Fitting an antibody to a bacterial PIN-like protein

The surface this antibody covers combines helices, a short strand and connecting loops, with charged side chains lying beside hydrophobic ones. It belongs to a bacterial DUF5615 family PIN-like protein.

Target: MKLLFDQNISPRLVRRLADIYADSIHIREIGLRDADDSVIWDYAKLHDFTIVSKDSDFQQRSLLYGSPPKFIWLRVGN

Starting antibody Fv: VH: QVQLVESGGGVVQPGRSLRLSCAASGFTFEDVNMHWVRQAPGKGLEWVAIIRLFAFIEYYADSVKGRFTISRDNSKNTLHLQMNSLRAEDTAIYYCARLGIKTSGPHVYDYLDVWGQGTTVTVSS VL: QSVLTQPPSVSEAPRQRVTISCSGSSSNIENSGINWYQQFPGKAPKLLIYYNNKRPSGVSDRFSGSKSGTSASLAISGLQSEDEAYYYCAALKLPSLAPVFGGGTKLTVL

Backbone model:
Amino acid sequence: MKLLFDQNISPRLVRRLADIYADSIHIREIGLRDADDSVIWDYAKLHDFTIVSKDSDFQQRSLLYGSPPKFIWLRVGN
Amino acid sequence: QVQLVESGGGVVQPGRSLRLSCAASGFTFEDVNMHWVRQAPGKGLEWVAIIRLFAFIEYYADSVKGRFTISRDNSKNTLHLQMNSLRAEDTAIYYCARLGIKTSGPHVYDYLDVWGQGTTVTVSS
Amino acid sequence: QSVLTQPPSVSEAPRQRVTISCSGSSSNIENSGINWYQQFPGKAPKLLIYYNNKRPSGVSDRFSGSKSGTSASLAISGLQSEDEAYYYCAALKLPSLAPVFGGGTKLTVL
Repeated sequence: MKLLFDQNISPRLVRRLADIYADSIHIREIGLRDADDSVIWDYAKLHDFTIVSKDSDFQQRSLLYGSPPKFIWLRVGN
Repeated sequence: QVQLVESGGGVVQPGRSLRLSCAASGFTFEDVNMHWVRQAPGKGLEWVAIIRLFAFIEYYADSVKGRFTISRDNSKNTLHLQMNSLRAEDTAIYYCARLGIKTSGPHVYDYLDVWGQGTTVTVSS
Repeated sequence: QSVLTQPPSVSEAPRQRVTISCSGSSSNIENSGINWYQQFPGKAPKLLIYYNNKRPSGVSDRFSGSKSGTSASLAISGLQSEDEAYYYCAALKLPSLAPVFGGGTKLTVL
């Protein structure tokens, strides 16, 4: 499973999850930090990433359009 | 102008250590992933290590795991490679390189767009 | 253990066209963008082609790239003596963002 971390995921949490899911990257690392959610969605679909975000907008997209890509919604206050 | 300059190479005996440095200028160093790539005499390019901009996640080629440590100091715009337990097969020119990124919508293109001139490491008895 | 295979050398006469192949697998060529680097003796590599067929600014249109299936190619038309160099293909192995290099091809202009 490859994770694509959204802007809002902290460095500590990225490192912890990347230790478990080794093939993971952050959107800053691929130049998409300022991209619209639709661009990030399409990138994740194109490259078979699971999106990880604290933002409900990706969950709404997942319900409307289905997978791929998969989506993990983190509802934590960190 | 964008520039990378390596230093710290030299001649050492097997089992010894060296620390390479790469000074970066002309770009926002903290925003990019940085690599070390080496080339043994008369041989091709071999990727050695990356240090990622985010969370300082590091990956290494199998040939150097456990012996080499990549690090970066964003306040000084420097990249380092600590090389311990050096072997004859580590003899090479060592280049630092910047990962360039270009985007077009959801398409991301990446490549090593800036290379230093290299620093030579020779491991011999 | 992903290996990109290039011929060790190619040669061709001035003003002719030469191609340099890069063979791999679906996991490293078919599903990846392929970059090409030019390296003159004693110099650092320089990006020549990115993402299969795109040229950075300042690279002559005599250089072109292509990819089909598990194979990629660099073509050089109108060969000049200054094109003598080593040429490397590379694939980025996501998600580590680390390149995998081919073995390199020495081009000789006869």

Every structure and outcome here is a computed prediction, with no laboratory measurement of affinity behind it. Antibody residues are marked heavy or light and numbered sequentially along each chain; unmarked residues are the target's. Each step modifies the best design so far, and its substitutions carry forward only where stated.

Problem: What comes of serine in place of heavy Arg52 and threonine in place of heavy Phe56?

Solution: This CDR-H2 pair scores below the start. Heavy Arg52 forms a salt bridge with Glu29 and a hydrogen bond to the Ser24 backbone, while heavy Phe56 only grazes Arg15. The variant cannot be placed reliably, but short, neutral serine is unlikely to replace those links.

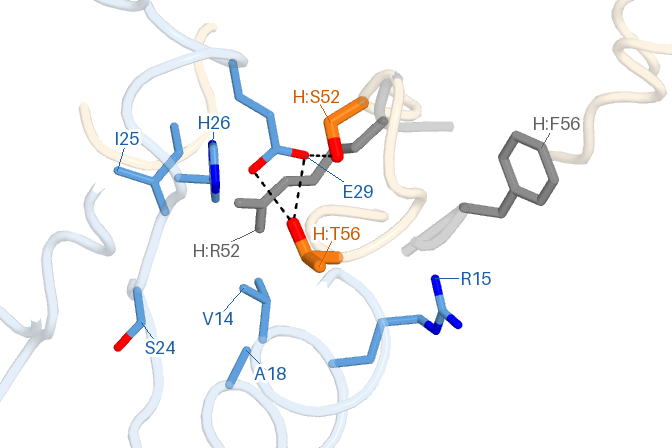
Heavy Ser52 and Thr56 near the target's Arg15, Ser24 and Glu29, with old side chains gray, new ones orange and target residues blue. In every panel, a dashed line is a polar contact in that particular model; the description keeps to bonds found in a majority of the models.

Problem: How about arginine in place of heavy Leu53 and serine in place of heavy Gly105?

Solution: The change is predicted to be severely damaging. Heavy Leu53 rests against Arg28 and Glu29, and heavy Gly105, in CDR-H3, skims Leu32 and Val39. Repulsion from Arg28 is plausible, though no dependable structure shows it.

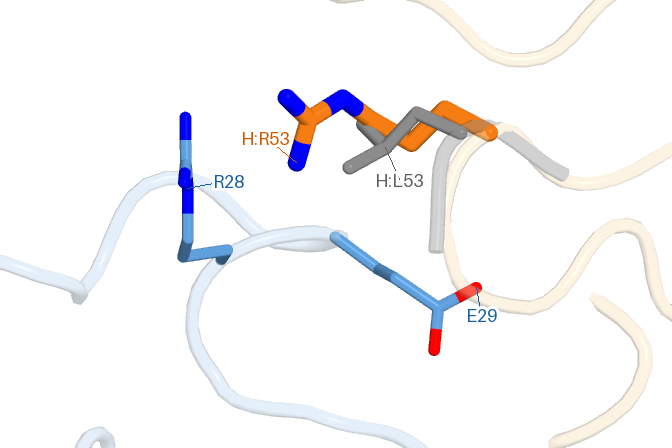
Arginine in place of heavy Leu53, with Arg28 and Glu29.

Problem: What happens with aspartate in place of heavy Leu53 and tyrosine in place of light Pro95?

Solution: The design scores below the start, and its position is uncertain. Aspartate removes hydrophobic surface beside Arg28, while losing the proline next to Asp23 may loosen CDR-L3. Either could be responsible.

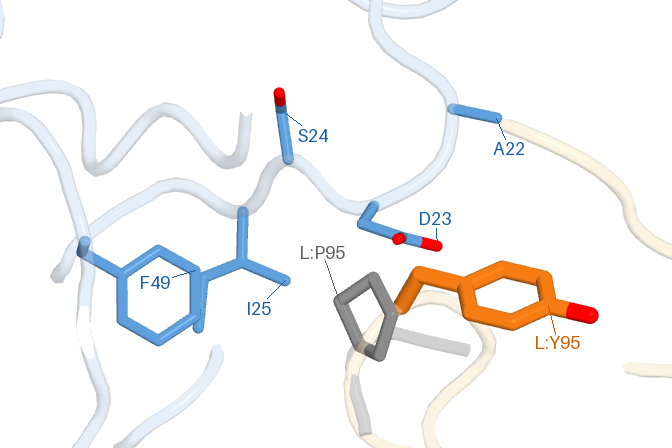
Tyrosine in place of light Pro95, with Asp23, Ile25 and Phe49.

Problem: How does CDR-H3 take valine in place of heavy Thr103 and leucine in place of heavy Val108?

Solution: It scores far below the start. The original threonine meets Gly31 and Leu32, and heavy Val108 nestles among Ile30, Leu32 and Tyr43. Leucine might crowd that hydrophobic patch, but the new contacts are unresolved.

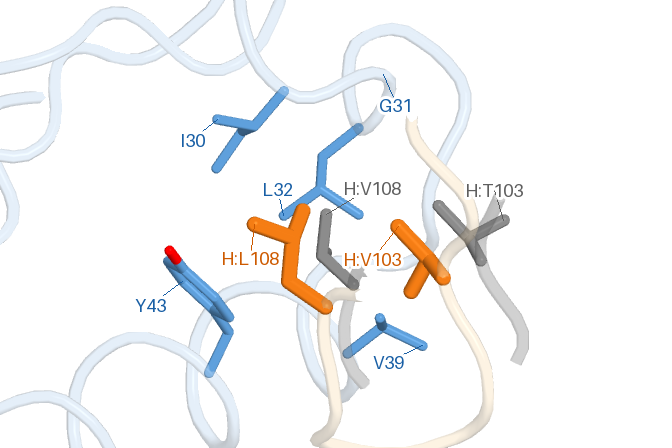
Heavy Val103 and Leu108 with the target's Ile30, Gly31, Leu32 and Tyr43.

Problem: What about leucine in place of heavy Gly105 and tyrosine in place of heavy Val108?

Solution: Together they are predicted to be damaging, and no trustworthy arrangement emerges. Both add bulk near Leu32, and replacing glycine may also restrict how the loop bends.

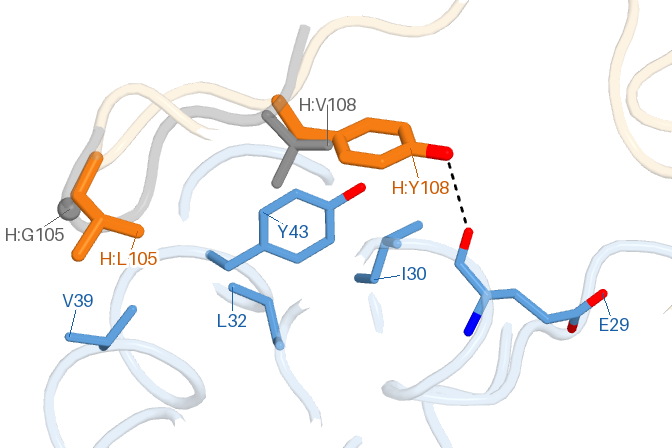
Heavy Leu105 and Tyr108 with the target's Ile30, Leu32, Val39 and Tyr43.

Problem: What follows from tyrosine in place of heavy Pro106 and alanine in place of light Leu97?

Solution: The pair is predicted to be advantageous, and both carry forward. Proline touches Asp42 and Tyr43; the broader tyrosine also reaches Val39 and Leu46 along that helix. Alanine gives up a faint touch on Glu29. Elsewhere, light Lys93 gains a salt bridge to Asp23, and light Pro95 moves from Asp23 to Ile30. Wider helix coverage probably helps, though neither substitution is tested alone.

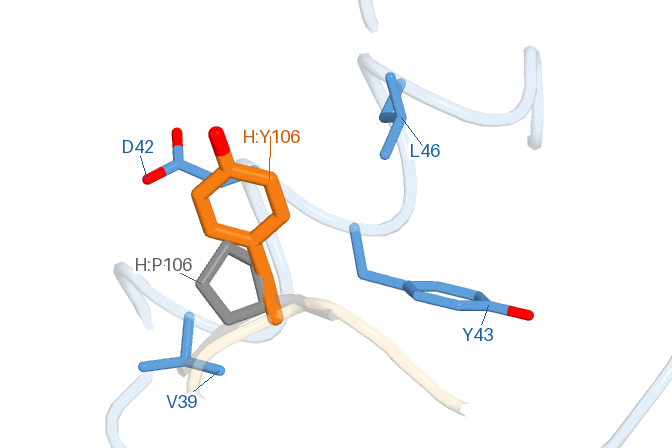
Tyrosine in place of heavy Pro106, with Val39, Asp42, Tyr43 and Leu46.

Problem: How do phenylalanine in place of heavy Ile57 and threonine in place of heavy Val108 fare?

Solution: They score far below the best design so far. Phenylalanine extends isoleucine's Arg15 contact to Val14 and Ala18, but heavy Ala55 loses its backbone hydrogen bond to Arg15. Threonine loses Leu32 and only brushes Ile30 and Tyr43. It is about valine's size, so its hydroxyl may be what suits this greasy patch poorly.

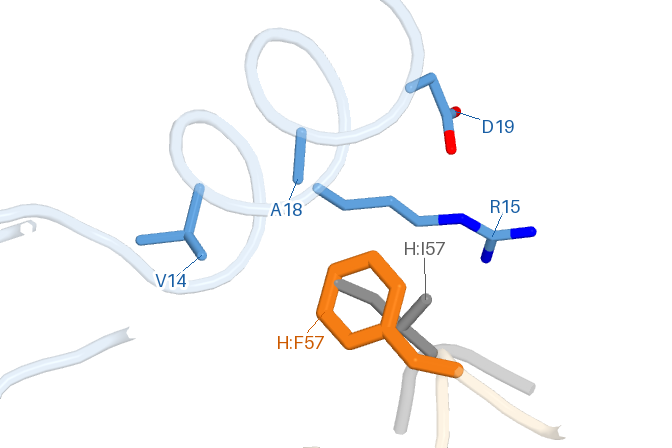
Phenylalanine in place of heavy Ile57, with Val14, Arg15 and Ala18.

Problem: What results from glutamine in place of heavy Ile57 and phenylalanine in place of heavy Gly105?

Solution: This is predicted to be damaging. Glutamine trades Arg15 for contact with Ala18 and a hydrogen bond to Asp19, while the new phenylalanine finds no lasting partner. Heavy Phe56 takes over Pro11, Val14 and His26 from heavy Phe54, a CDR-H2 rearrangement that may be costly.

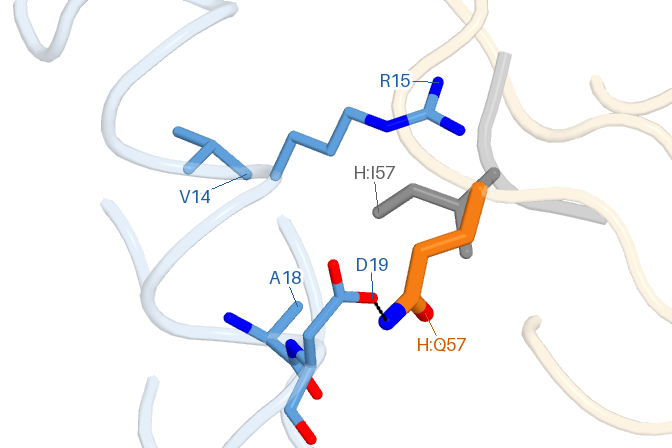
Glutamine in place of heavy Ile57, with Arg15, Ala18 and Asp19.

Problem: What is the effect of valine in place of heavy Asp31 and phenylalanine in place of heavy Tyr106?

Solution: The variant scores below the best design so far. In CDR-H1, aspartate's salt bridges to Arg28 and Arg33 give way to simple contact with Arg28. Phenylalanine keeps tyrosine's helix partners, making the lost charge the likelier cause.

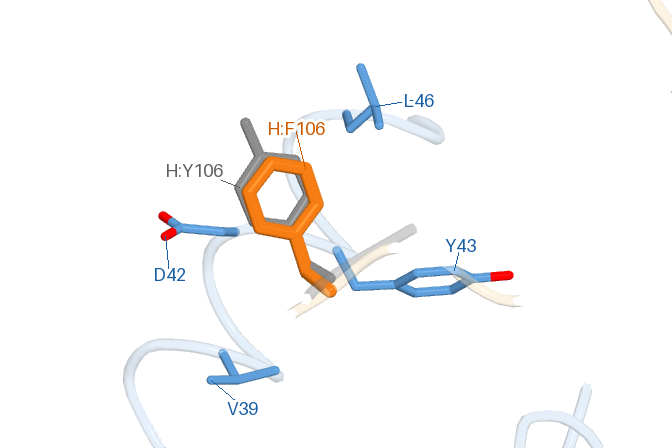
Phenylalanine in place of heavy Tyr106, with Val39, Asp42, Tyr43 and Leu46.

Problem: And tryptophan in place of heavy Tyr106, with valine in place of light Pro95?

Solution: The combination is predicted to be damaging. The antibody shifts, and tryptophan leaves the helix to touch Asp48 and form a backbone hydrogen bond with Lys2. Ile30 loses light residue 95, heavy Ile101 and heavy Val108 as partners. The new contacts apparently fail to repay that hydrophobic loss.

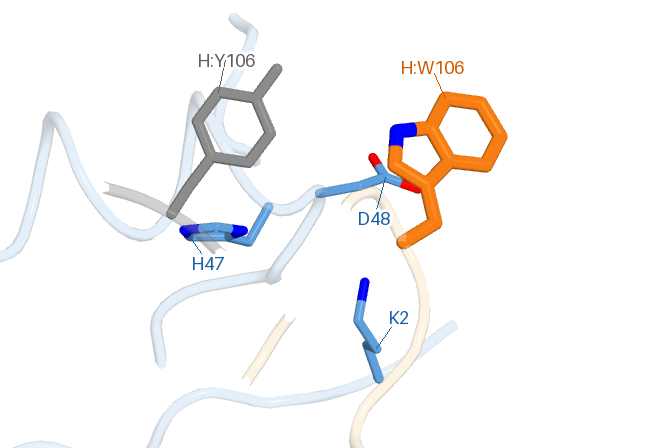
Tryptophan in place of heavy Tyr106, with Lys2, His47 and Asp48, the old binder overlaid on the new pose.

Problem: Where do histidine in place of heavy Arg52 and tyrosine in place of heavy Ala55 lead?

Solution: The result scores far below the best design so far, without a reliable placement. Histidine is shorter than arginine and mostly neutral, so it probably forfeits the Glu29 salt bridge. Bulky tyrosine could also disturb the backbone hydrogen bond alanine makes to Arg15.

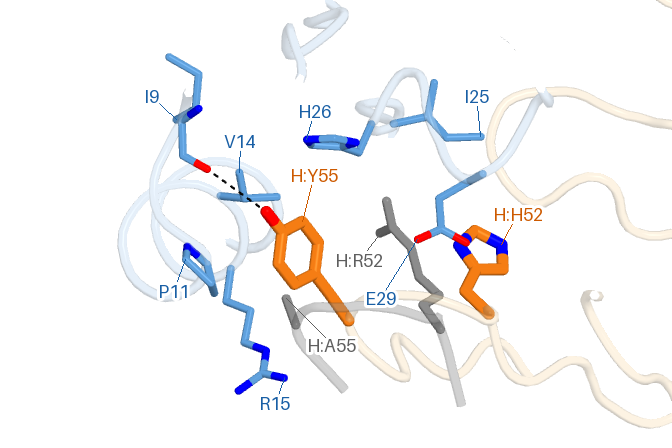
Heavy His52 and Tyr55 with the target's Val14, Arg15, His26 and Glu29.

Problem: What do phenylalanine in place of heavy Leu53 and valine in place of heavy Ile57 do?

Solution: They are predicted to be tolerated, scoring about level, and are not kept. Phenylalanine retains Arg28 and Glu29, while valine retains Arg15 and adds Ala18. Both positions seem to allow some hydrophobic variety.

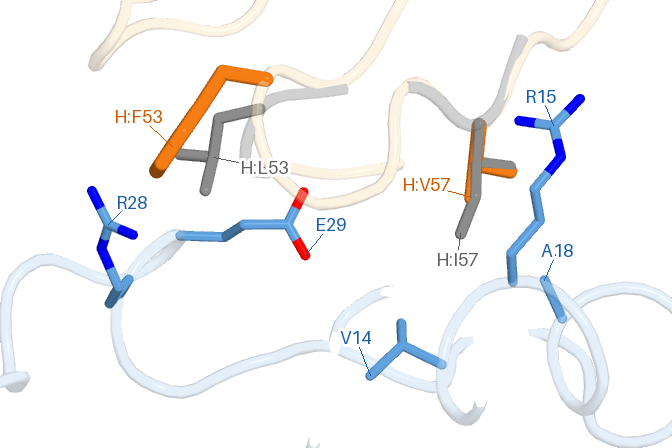
Heavy Phe53 and Val57 with the target's Arg15, Ala18, Arg28 and Glu29.

Problem: What about tyrosine in place of both heavy Phe54 and heavy Phe56?

Solution: This scores above the best design so far, and both are kept. Heavy Tyr54 preserves the ring's contacts with Ser10, Pro11, Val14 and His26, adding Arg28 and a hydrogen bond to the Ile9 backbone. Heavy residue 56 no longer holds a steady backbone bond to Arg15 here. The hydroxyl on heavy Tyr54 is thus a plausible, though unisolated, contributor.

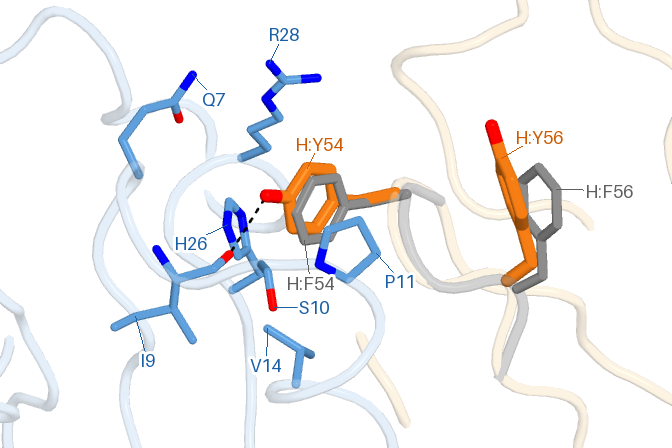
Heavy Tyr54 and Tyr56 with the target's Ile9, Pro11, Val14 and His26.

Problem: How do asparagine in place of heavy Leu53 and threonine in place of light Leu92 perform?

Solution: They are predicted to be damaging. Asparagine keeps Glu29 but loses Arg28, and heavy Asn33 loses its hydrogen bond to Glu29. Light residue 92 has no persistent target contact either way. A polar side chain may cover Arg28's hydrocarbon stem less well than leucine.

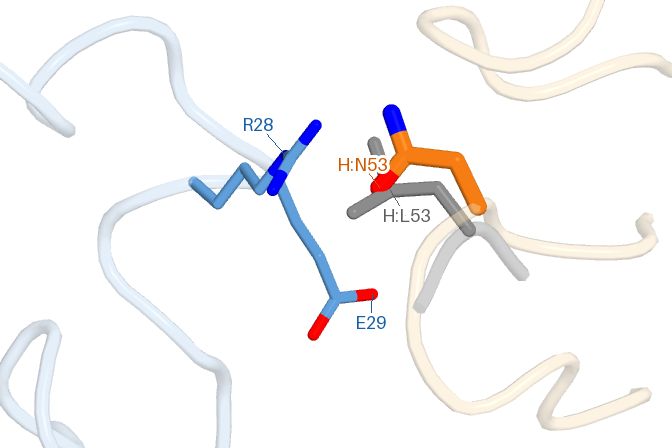
Asparagine in place of heavy Leu53, with Arg28 and Glu29.

Problem: What happens with leucine in place of both heavy Asp110 and light Ala97?

Solution: The step is predicted to be advantageous, and both stay. Neither old residue engages the target steadily. Now light Leu97 lies against Ile25 and Ile30, and heavy Leu110 grazes Ile30, suggesting better burial of hydrophobic surface. Light Lys93 loses its salt bridge to Asp23, so that link appears dispensable.

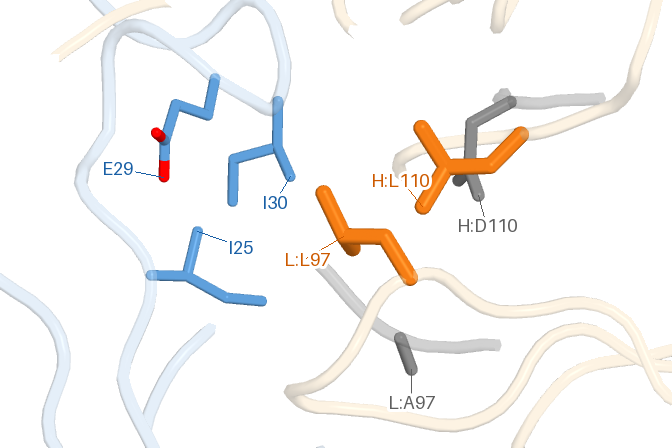
Light Leu97 and heavy Leu110 with the target's Ile25, Glu29 and Ile30, the old binder overlaid on the new pose.

This last design is the overall best, scoring far above the start with a confidently modelled interface. It carries tyrosines at heavy positions 54, 56 and 106 and leucine at heavy 110, with light Leu97 restored.

Final design: VH: QVQLVESGGGVVQPGRSLRLSCAASGFTFEDVNMHWVRQAPGKGLEWVAIIRLYAYIEYYADSVKGRFTISRDNSKNTLHLQMNSLRAEDTAIYYCARLGIKTSGYHVYLYLDVWGQGTTVTVSS VL: QSVLTQPPSVSEAPRQRVTISCSGSSSNIENSGINWYQQFPGKAPKLLIYYNNKRPSGVSDRFSGSKSGTSASLAISGLQSEDEAYYYCAALKLPSLAPVFGGGTKLTVL

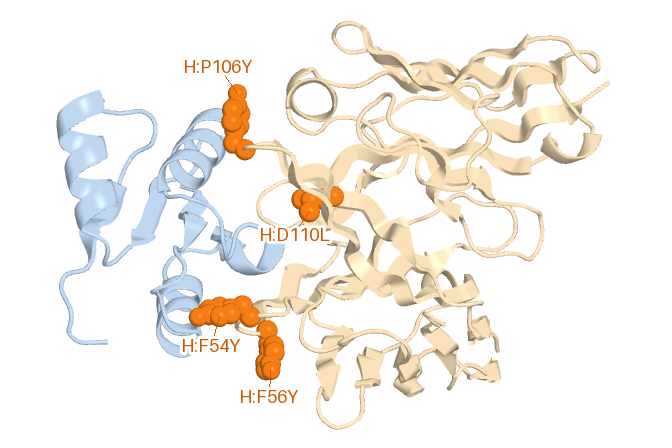
The final complex, with the target pale blue, the binder pale orange and side chains that differ from the start as orange spheres.

The predictions favor hydrophobic cover around Ile30, supplied by heavy Ile101, compact heavy Val108 and light Leu97, with light Pro95 against the neighboring strand. They also favor tyrosine at heavy 54 to reach the Ile9 backbone, tyrosine at heavy 106 along the Val39 to Leu46 helix, and nonpolar side chains at heavy 53 and 57. Heavy Arg52 opposite Glu29 and heavy Asp31 near Arg28 look worth preserving. Because substitutions come in pairs, the warnings are inferences: avoid charged or polar residues at heavy 53, larger or polar ones at heavy 108, tryptophan at heavy 106, and added bulk at heavy 55 or 105.